A minibinder for a Streptomycetaceae carrier domain-containing protein

The starting design was a 94-residue helical minibinder that rested its third and fourth helices against a carrier domain-containing protein from Streptomycetaceae. The structures and binding effects described here, however believable, were computed and not measured.

Target sequence: MSPVQSILRSALTAKFEVPGSAIVPEASLESLGLDSLSLAELALILQEELGVKVEEHETAGSTTVGELSRVLLAKCATATAGAQ

Starting design: QREREREMEEAIEAFEELIEFFDPEEAERVMRRLERDPEARRRFLKALATLVRIHRRLRRQADDEEAREELRRFLRRYAEELKEYLRVYLDLAR

Co-folded model of the target and the binder:
Amino acid sequence: MSPVQSILRSALTAKFEVPGSAIVPEASLESLGLDSLSLAELALILQEELGVKVEEHETAGSTTVGELSRVLLAKCATATAGAQ
Amino acid sequence: QREREREMEEAIEAFEELIEFFDPEEAERVMRRLERDPEARRRFLKALATLVRIHRRLRRQADDEEAREELRRFLRRYAEELKEYLRVYLDLAR
């Protein structure tokens, strides 16, 4: 599991009390029980933990865990390349 | 229409102040007054706790004035969603 995927999973389980078994790529964030305020909080958590800008639409309720993971991986890859 | 906008702005300012000066003991007193509607109590306390955590994160990333401005923008953005929670809060303030 990549560091990005580990951070996302940890945030959902530890901070939002999502059961680990529910965290599958096809699950939408709203299906995990996150309301609009929690989704906004999630974006800020990920932004702080990963050091990349996370836009509000990227953690929409209809966004799946898999989609969010891919977006975060892409952002972190770009940030690392830019830092060199 | 303008009266409604004014009421909304006043509620945002009150909510902003509540979040800025959040006190767990004060939250407990508010909780006692919400006992007549447990579902509203749950939603209100969850929203308040989430907003407090958002504010704390904003303050870690910016100075106090900048963080306050961002919180105010956030409250305006979500004002319609917060309307029911604000109504419960305003009822308790009476």

On the binder's third helix, T50 and L51 lay against target L37, while I54, R57 and L58 gathered around target L44. Binder R53 formed a salt bridge with target E41, and binder R57 and R60 did so with target E48. From the fourth helix, F74 and Y78 also met target L37, R77 paired with target E56, and E81 hydrogen-bonded to target S36. Each round made replacements in the binder and was compared with the baseline, the best design up to that point.

The first round made R36E and T50S, and the modelled interface deteriorated. Binder R36 had no lasting contact with the target, whereas T50 had lain against target L37 and E41. Serine lacks threonine's methyl group and may have covered them less well. The variant could not be placed reliably on the target, so its new contacts were unknown, and the baseline stayed.

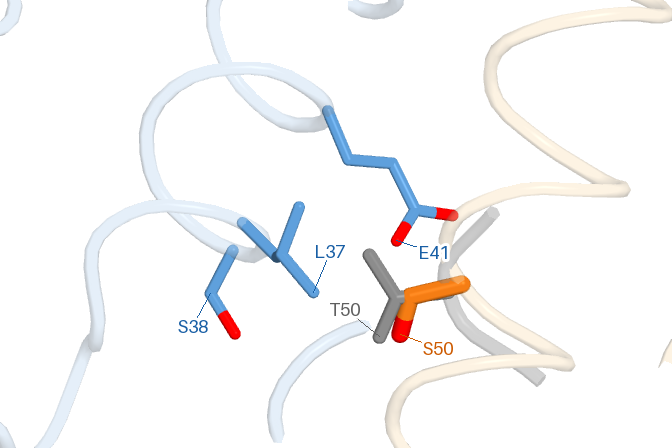
T50S beside target L37, S38 and E41, with the old side chain in gray, the new one in orange and target residues in blue. In every panel, a dashed line is a polar contact in that particular model; the text goes by what most predictions agree on, which may be fewer bonds.

Round two combined L51I, L58E and F74A, giving a poorer predicted binder. The original side chains had covered target L37, L44 and A40. Alanine removed an aromatic ring and glutamate brought charge to a greasy spot, both plausible costs, though no trustworthy pose emerged to confirm either.

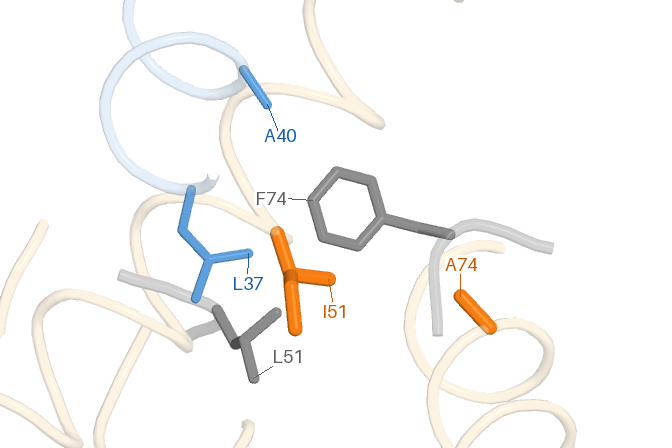
F74A and L51I near target L37 and A40, with the variant laid onto the earlier pose.

With A47I, L51I and R57Q in round three, the modelled interface deteriorated. Binder A47 had only grazed target L37, and a branched isoleucine may have crowded it. Glutamine at 57 could not keep arginine's salt bridge to target E48, and offered little hydrophobic surface for target L44 and I45. The variant's placement was uncertain.

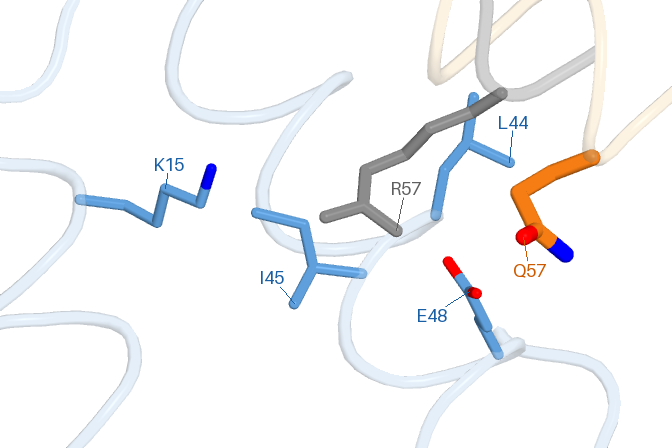
R57Q with target K15, L44, I45 and E48.

Round four paired A47F with R53Y, and the result was a poorer predicted binder. Binder R53 had both leaned on target E41 and balanced its charge, which tyrosine cannot do. A phenyl ring at 47 may also have been too large beside target L37, but there was no dependable pose in which to check.

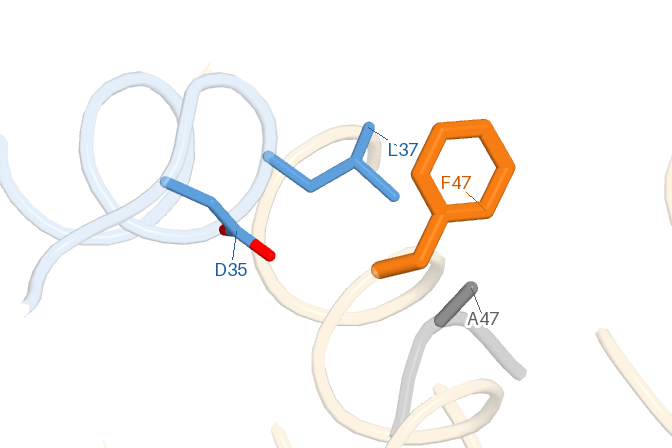
A47F near target D35 and L37, overlaid on the earlier pose.

L58I and E81V came in round five. The modelled interface deteriorated, and the binder's position became unclear. Valine's side chain cannot accept the hydrogen bond that binder E81 had shared with target S36. Isoleucine branches closer to the backbone than leucine, so it may have fitted target L44 differently.

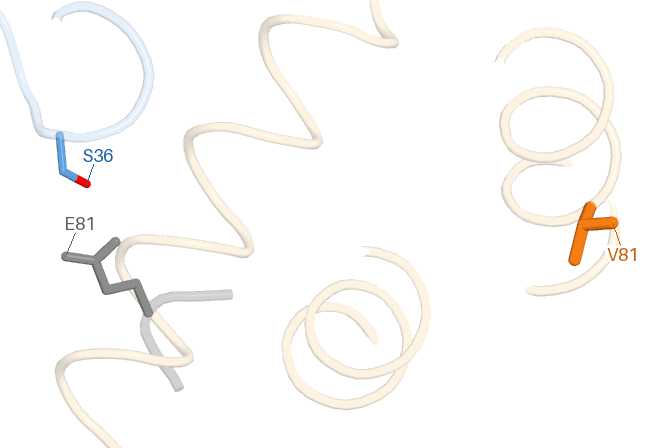
E81V beside target S36, overlaid on the earlier pose.

In round six, T50D and R77H yielded a poorer predicted binder, with no reliable placement. Aspartate put a negative charge where threonine had touched target L37 and the acidic E41. Histidine, shorter than arginine and mostly neutral, was probably a weak substitute in the salt bridge to target E56.

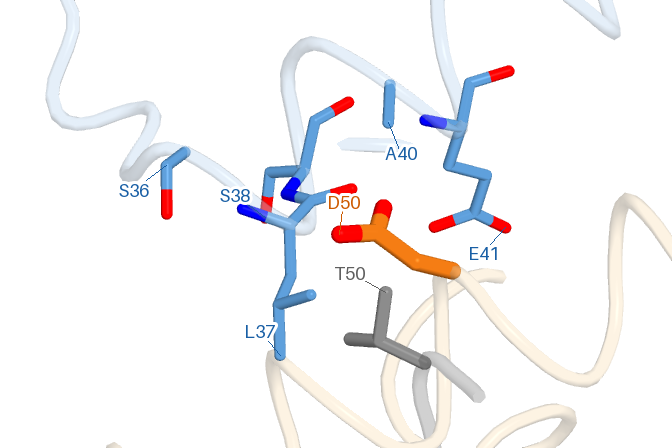
T50D among target S36, L37, S38, A40 and E41, overlaid on the earlier pose.

Round seven tried I54L and L58V, and the modelled interface deteriorated. Binder I54 had rested against target E41 and L44, with L58 also meeting that leucine. Both replacements stayed hydrophobic, which suggested that shape mattered here as well, although the pose was too doubtful to show a specific misfit.

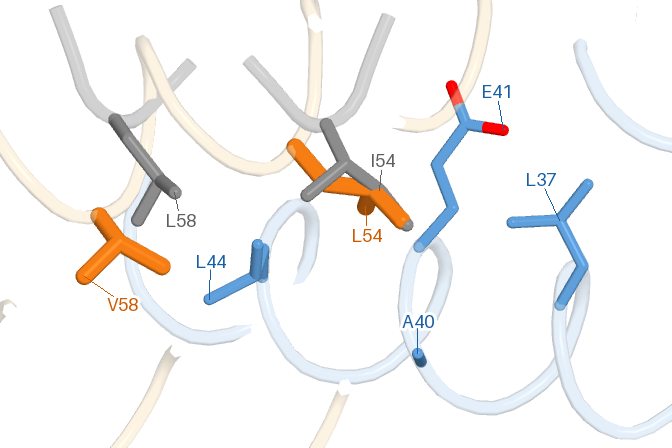
I54L and L58V with target L37, A40, E41 and L44.

The variant of round eight, carrying R57K and R60I, was a poorer predicted binder. Both arginines had paired with target E48. Isoleucine gave up one of those pairings, while lysine kept a positive charge at 57, which had sat close to target K15. Either could have contributed, and the new arrangement remained unresolved.

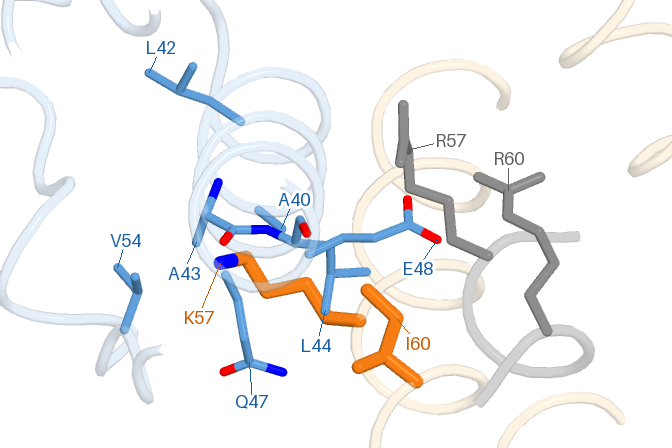
R57K and R60I near target L44, Q47 and E48, overlaid on the earlier pose.

Round nine introduced L51M and I54M, whereupon the modelled interface deteriorated. The branched originals had fitted against target L37, E41 and L44. Methionine is similarly greasy but more flexible, and may have defined that surface less firmly. No convincing pose was found.

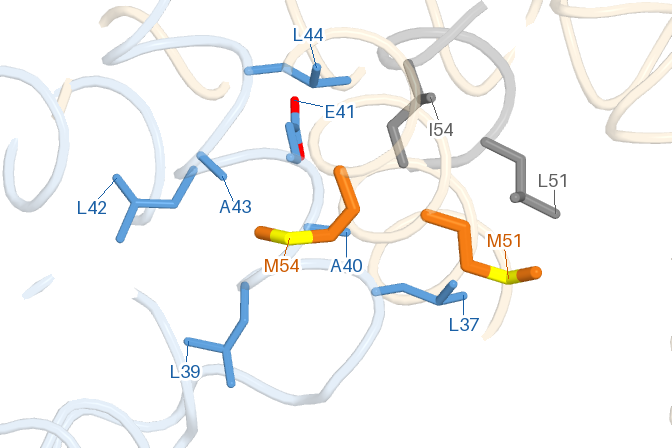
I54M and L51M near target L37, A40, E41 and L44, overlaid on the earlier pose.

R60W, F74Q and Y78A made a poorer predicted binder in round ten. Together they removed both aromatic rings from around target L37 and a positive partner for target E48. With so much changed and the docking uncertain, the cost could not be divided among them.

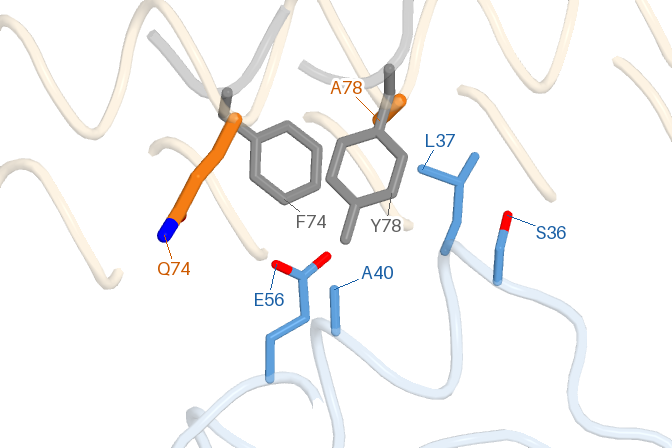
Y78A and F74Q with target S36, L37, A40 and E56.

After R53E and I54Q in round eleven, the modelled interface deteriorated. The charge reversal at 53 would be expected to repel target E41, its former partner, and glutamine at 54 offered a polar group to target L44. These remained inferences, since the variant lacked a credible placement.

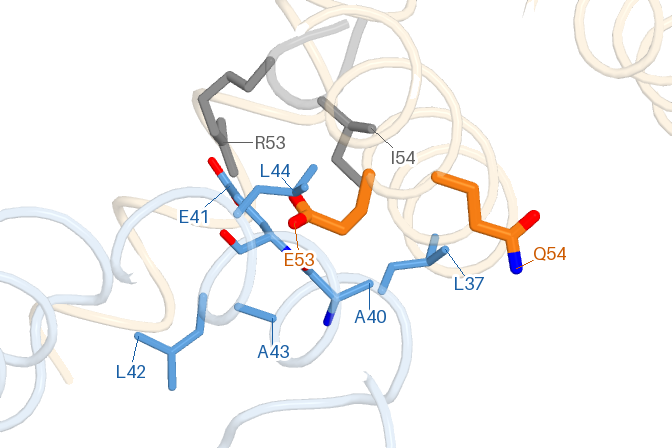
I54Q and R53E near target L37, E41 and L44, overlaid on the earlier pose.

Round twelve brought K46L, Q61E and Y78F, for a poorer predicted binder whose pose was unsettled. Binder K46 had brushed target G33, and binder Q61 had lightly met target Q47 and E48. A glutamate at 61 may have been unwelcome beside that acidic residue. Phenylalanine at 78 kept the ring that had faced target L37.

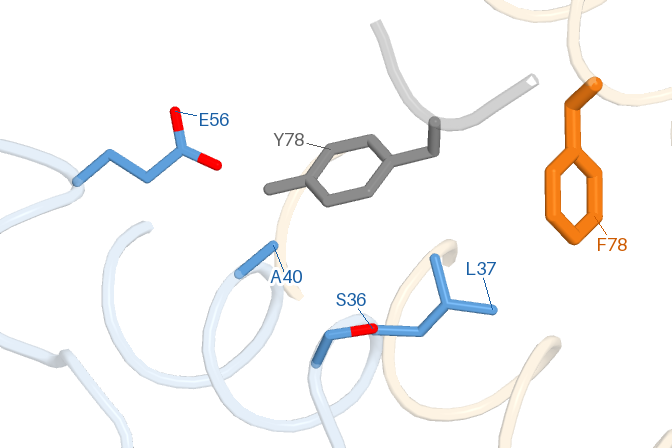
Y78F with target S36, L37, A40 and E56, overlaid on the earlier pose.

The modelled interface, given L58S and E81Q in round thirteen, deteriorated. Serine was small and polar where leucine had covered target L44. Glutamine could in principle still hydrogen-bond to target S36, though without glutamate's charge, and the pose was too unreliable to tell whether it did.

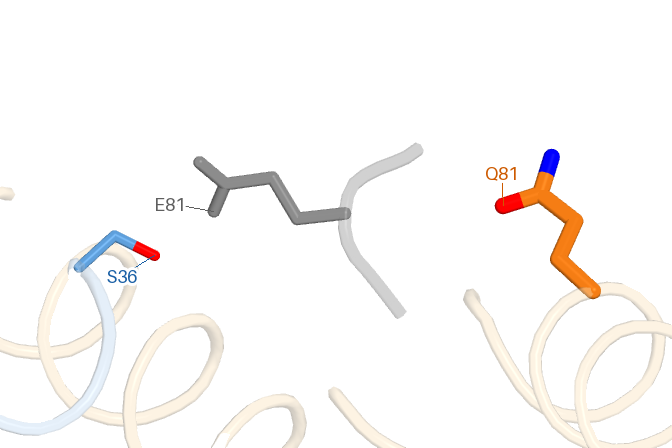
E81Q beside target S36, overlaid on the earlier pose.

Round fourteen joined A47D, L51I and R53M in what proved a poorer predicted binder, again without a secure placement. Aspartate brought charge next to target L37, isoleucine reshaped a neighbouring contact with the same leucine, and methionine could not form a salt bridge with target E41.

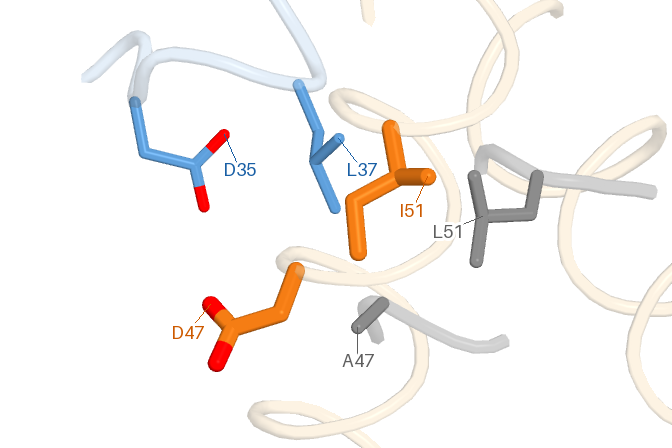
L51I and A47D near target D35 and L37, overlaid on the earlier pose.

Round fifteen made R6E, R57L and R77K, and the modelled interface improved. Binder position 6 had no steady target contact before or after, and K77 preserved the salt bridge to target E56. Leucine at 57 gave up the pairing with target E48 but still lay against target L44 and I45, and no longer held a positive charge near target K15. Binder Q61 also gained a hydrogen bond to the backbone of target L44.

Since glutamine and lysine at 57 had appeared in poorer predicted binders, a plausible reading was that this spot preferred a hydrophobic side chain. No variant tested that alone, and all three replacements entered the baseline.

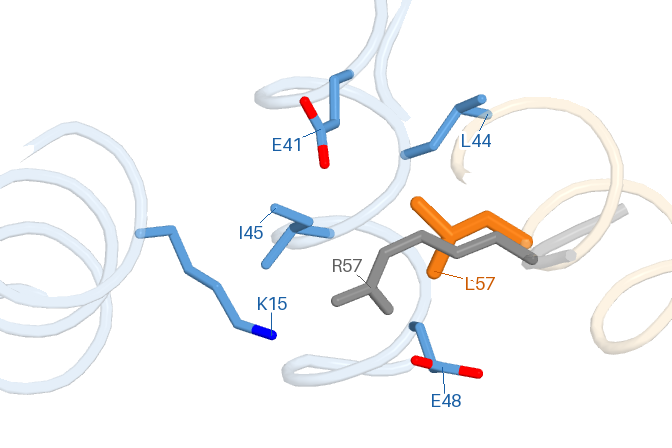
R57L with target K15, E41, L44, I45 and E48.

In round sixteen, R36E and R87D gave a better predicted binder and were both carried forward. Neither binder position touched the target steadily, before or after, so the contacts did not explain the gain. R36E had also featured in round one, with a different partner and baseline, a reminder that a group's outcome is not a verdict on each member.

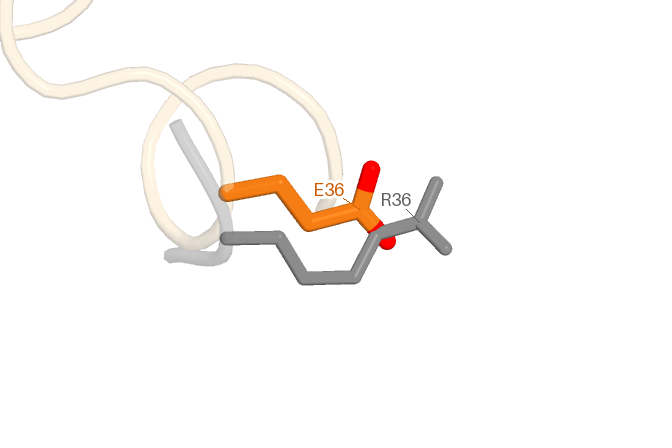
R36E, with the old binder laid onto the new pose and no target residue close enough to be drawn.

With A47G and Y78F in round seventeen, the modelled interface improved, and both joined the baseline. Glycine still only skimmed target L37, and phenylalanine lay against it as tyrosine had, so the contacts revealed no clear cause. A small residue at 47 may leave room for that leucine, consistent with the setbacks involving isoleucine, phenylalanine and aspartate. Losing the hydroxyl at 78 may suit a hydrophobic neighbour, although Y78F had also been part of round twelve's poorer predicted binder.

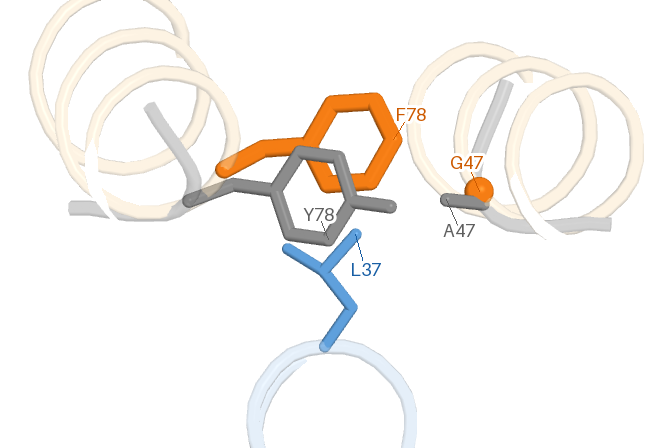
Y78F and A47G with target L37.

Round eighteen applied I54V and L58F, producing a far poorer predicted binder. In the baseline, binder I54 now reached target L37 as well as E41 and L44. Valine may have left a gap there, while phenylalanine may have crowded target L44. The variant had no dependable pose and was set aside.

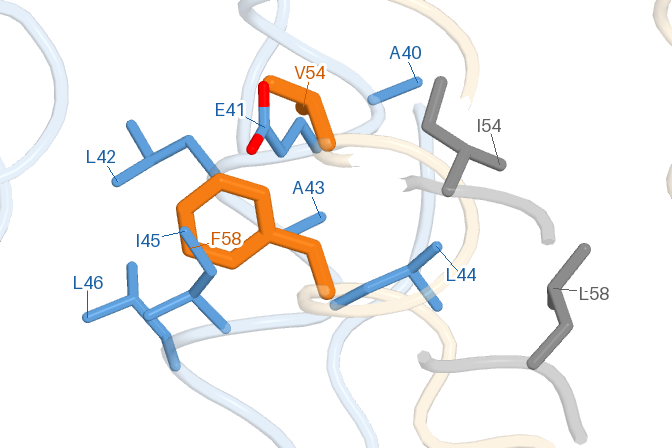
I54V and L58F near target A40, E41, L44 and I45, overlaid on the earlier pose.

When round nineteen made I54F and L58Q, the modelled interface deteriorated sharply and the placement became unreliable. A bulky ring replaced the isoleucine spanning target L37 and L44, and a polar amide replaced the leucine beside L44. Excess size and misplaced polarity were both reasonable explanations.

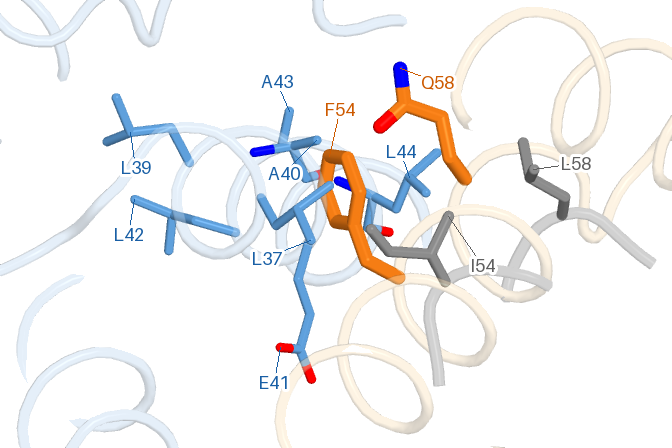
I54F and L58Q near target L37, A40, E41 and L44, overlaid on the earlier pose.

The best design overall was the baseline from round seventeen, carrying R6E, R36E, A47G, R57L, R77K, Y78F and R87D. It was a far better predicted binder than the start, with a confidently modelled interface. Here binder R73, in place of K77, supplied the salt bridge to target E56, and binder F74 rested on target A40.

Final design: QREREEEMEEAIEAFEELIEFFDPEEAERVMRRLEEDPEARRRFLKGLATLVRIHRLLRRQADDEEAREELRRFLRKFAEELKEYLDVYLDLAR

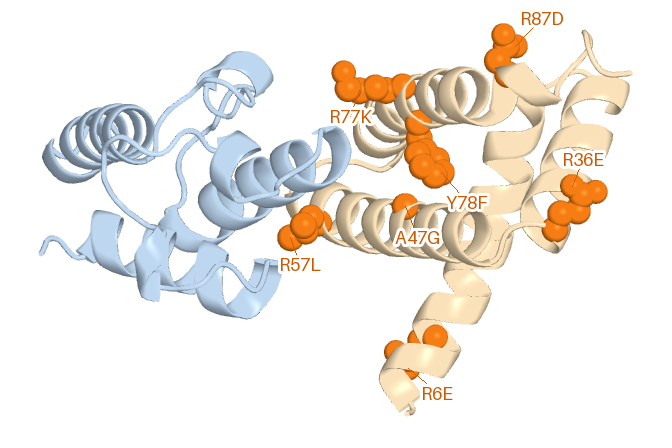
The whole final complex, with the target in pale blue, the binder in pale orange and side chains that differ from the start as orange spheres.

For this target, the predictions favor a closely fitted hydrophobic face with polar partners around it. Binder T50, L51, I54 and F78 cover target L37, with a very small residue at 47 alongside, and binder F74 covers target A40. Binder I54, L57 and L58 meet target L44, with L57 also reaching I45. Around that face, they favor positive side chains at binder 53 for target E41, at 60 for target E48, and at 73 or 77 for target E56. Binder E81 suits target S36, and a neutral glutamine at binder 61 hydrogen-bonds to target Q47 and the L44 backbone.

The predictions argue against bulk or charge at binder 47, acidic residues facing target E41 or E48, a positive charge at 57 near target K15, and stripping the rings from 74 and 78. They also favor leaving L51, I54 and L58 alone, since every variant that altered them was a poorer predicted binder, even with similar hydrophobic residues. Because replacements always came in groups, each of these preferences remains an inference.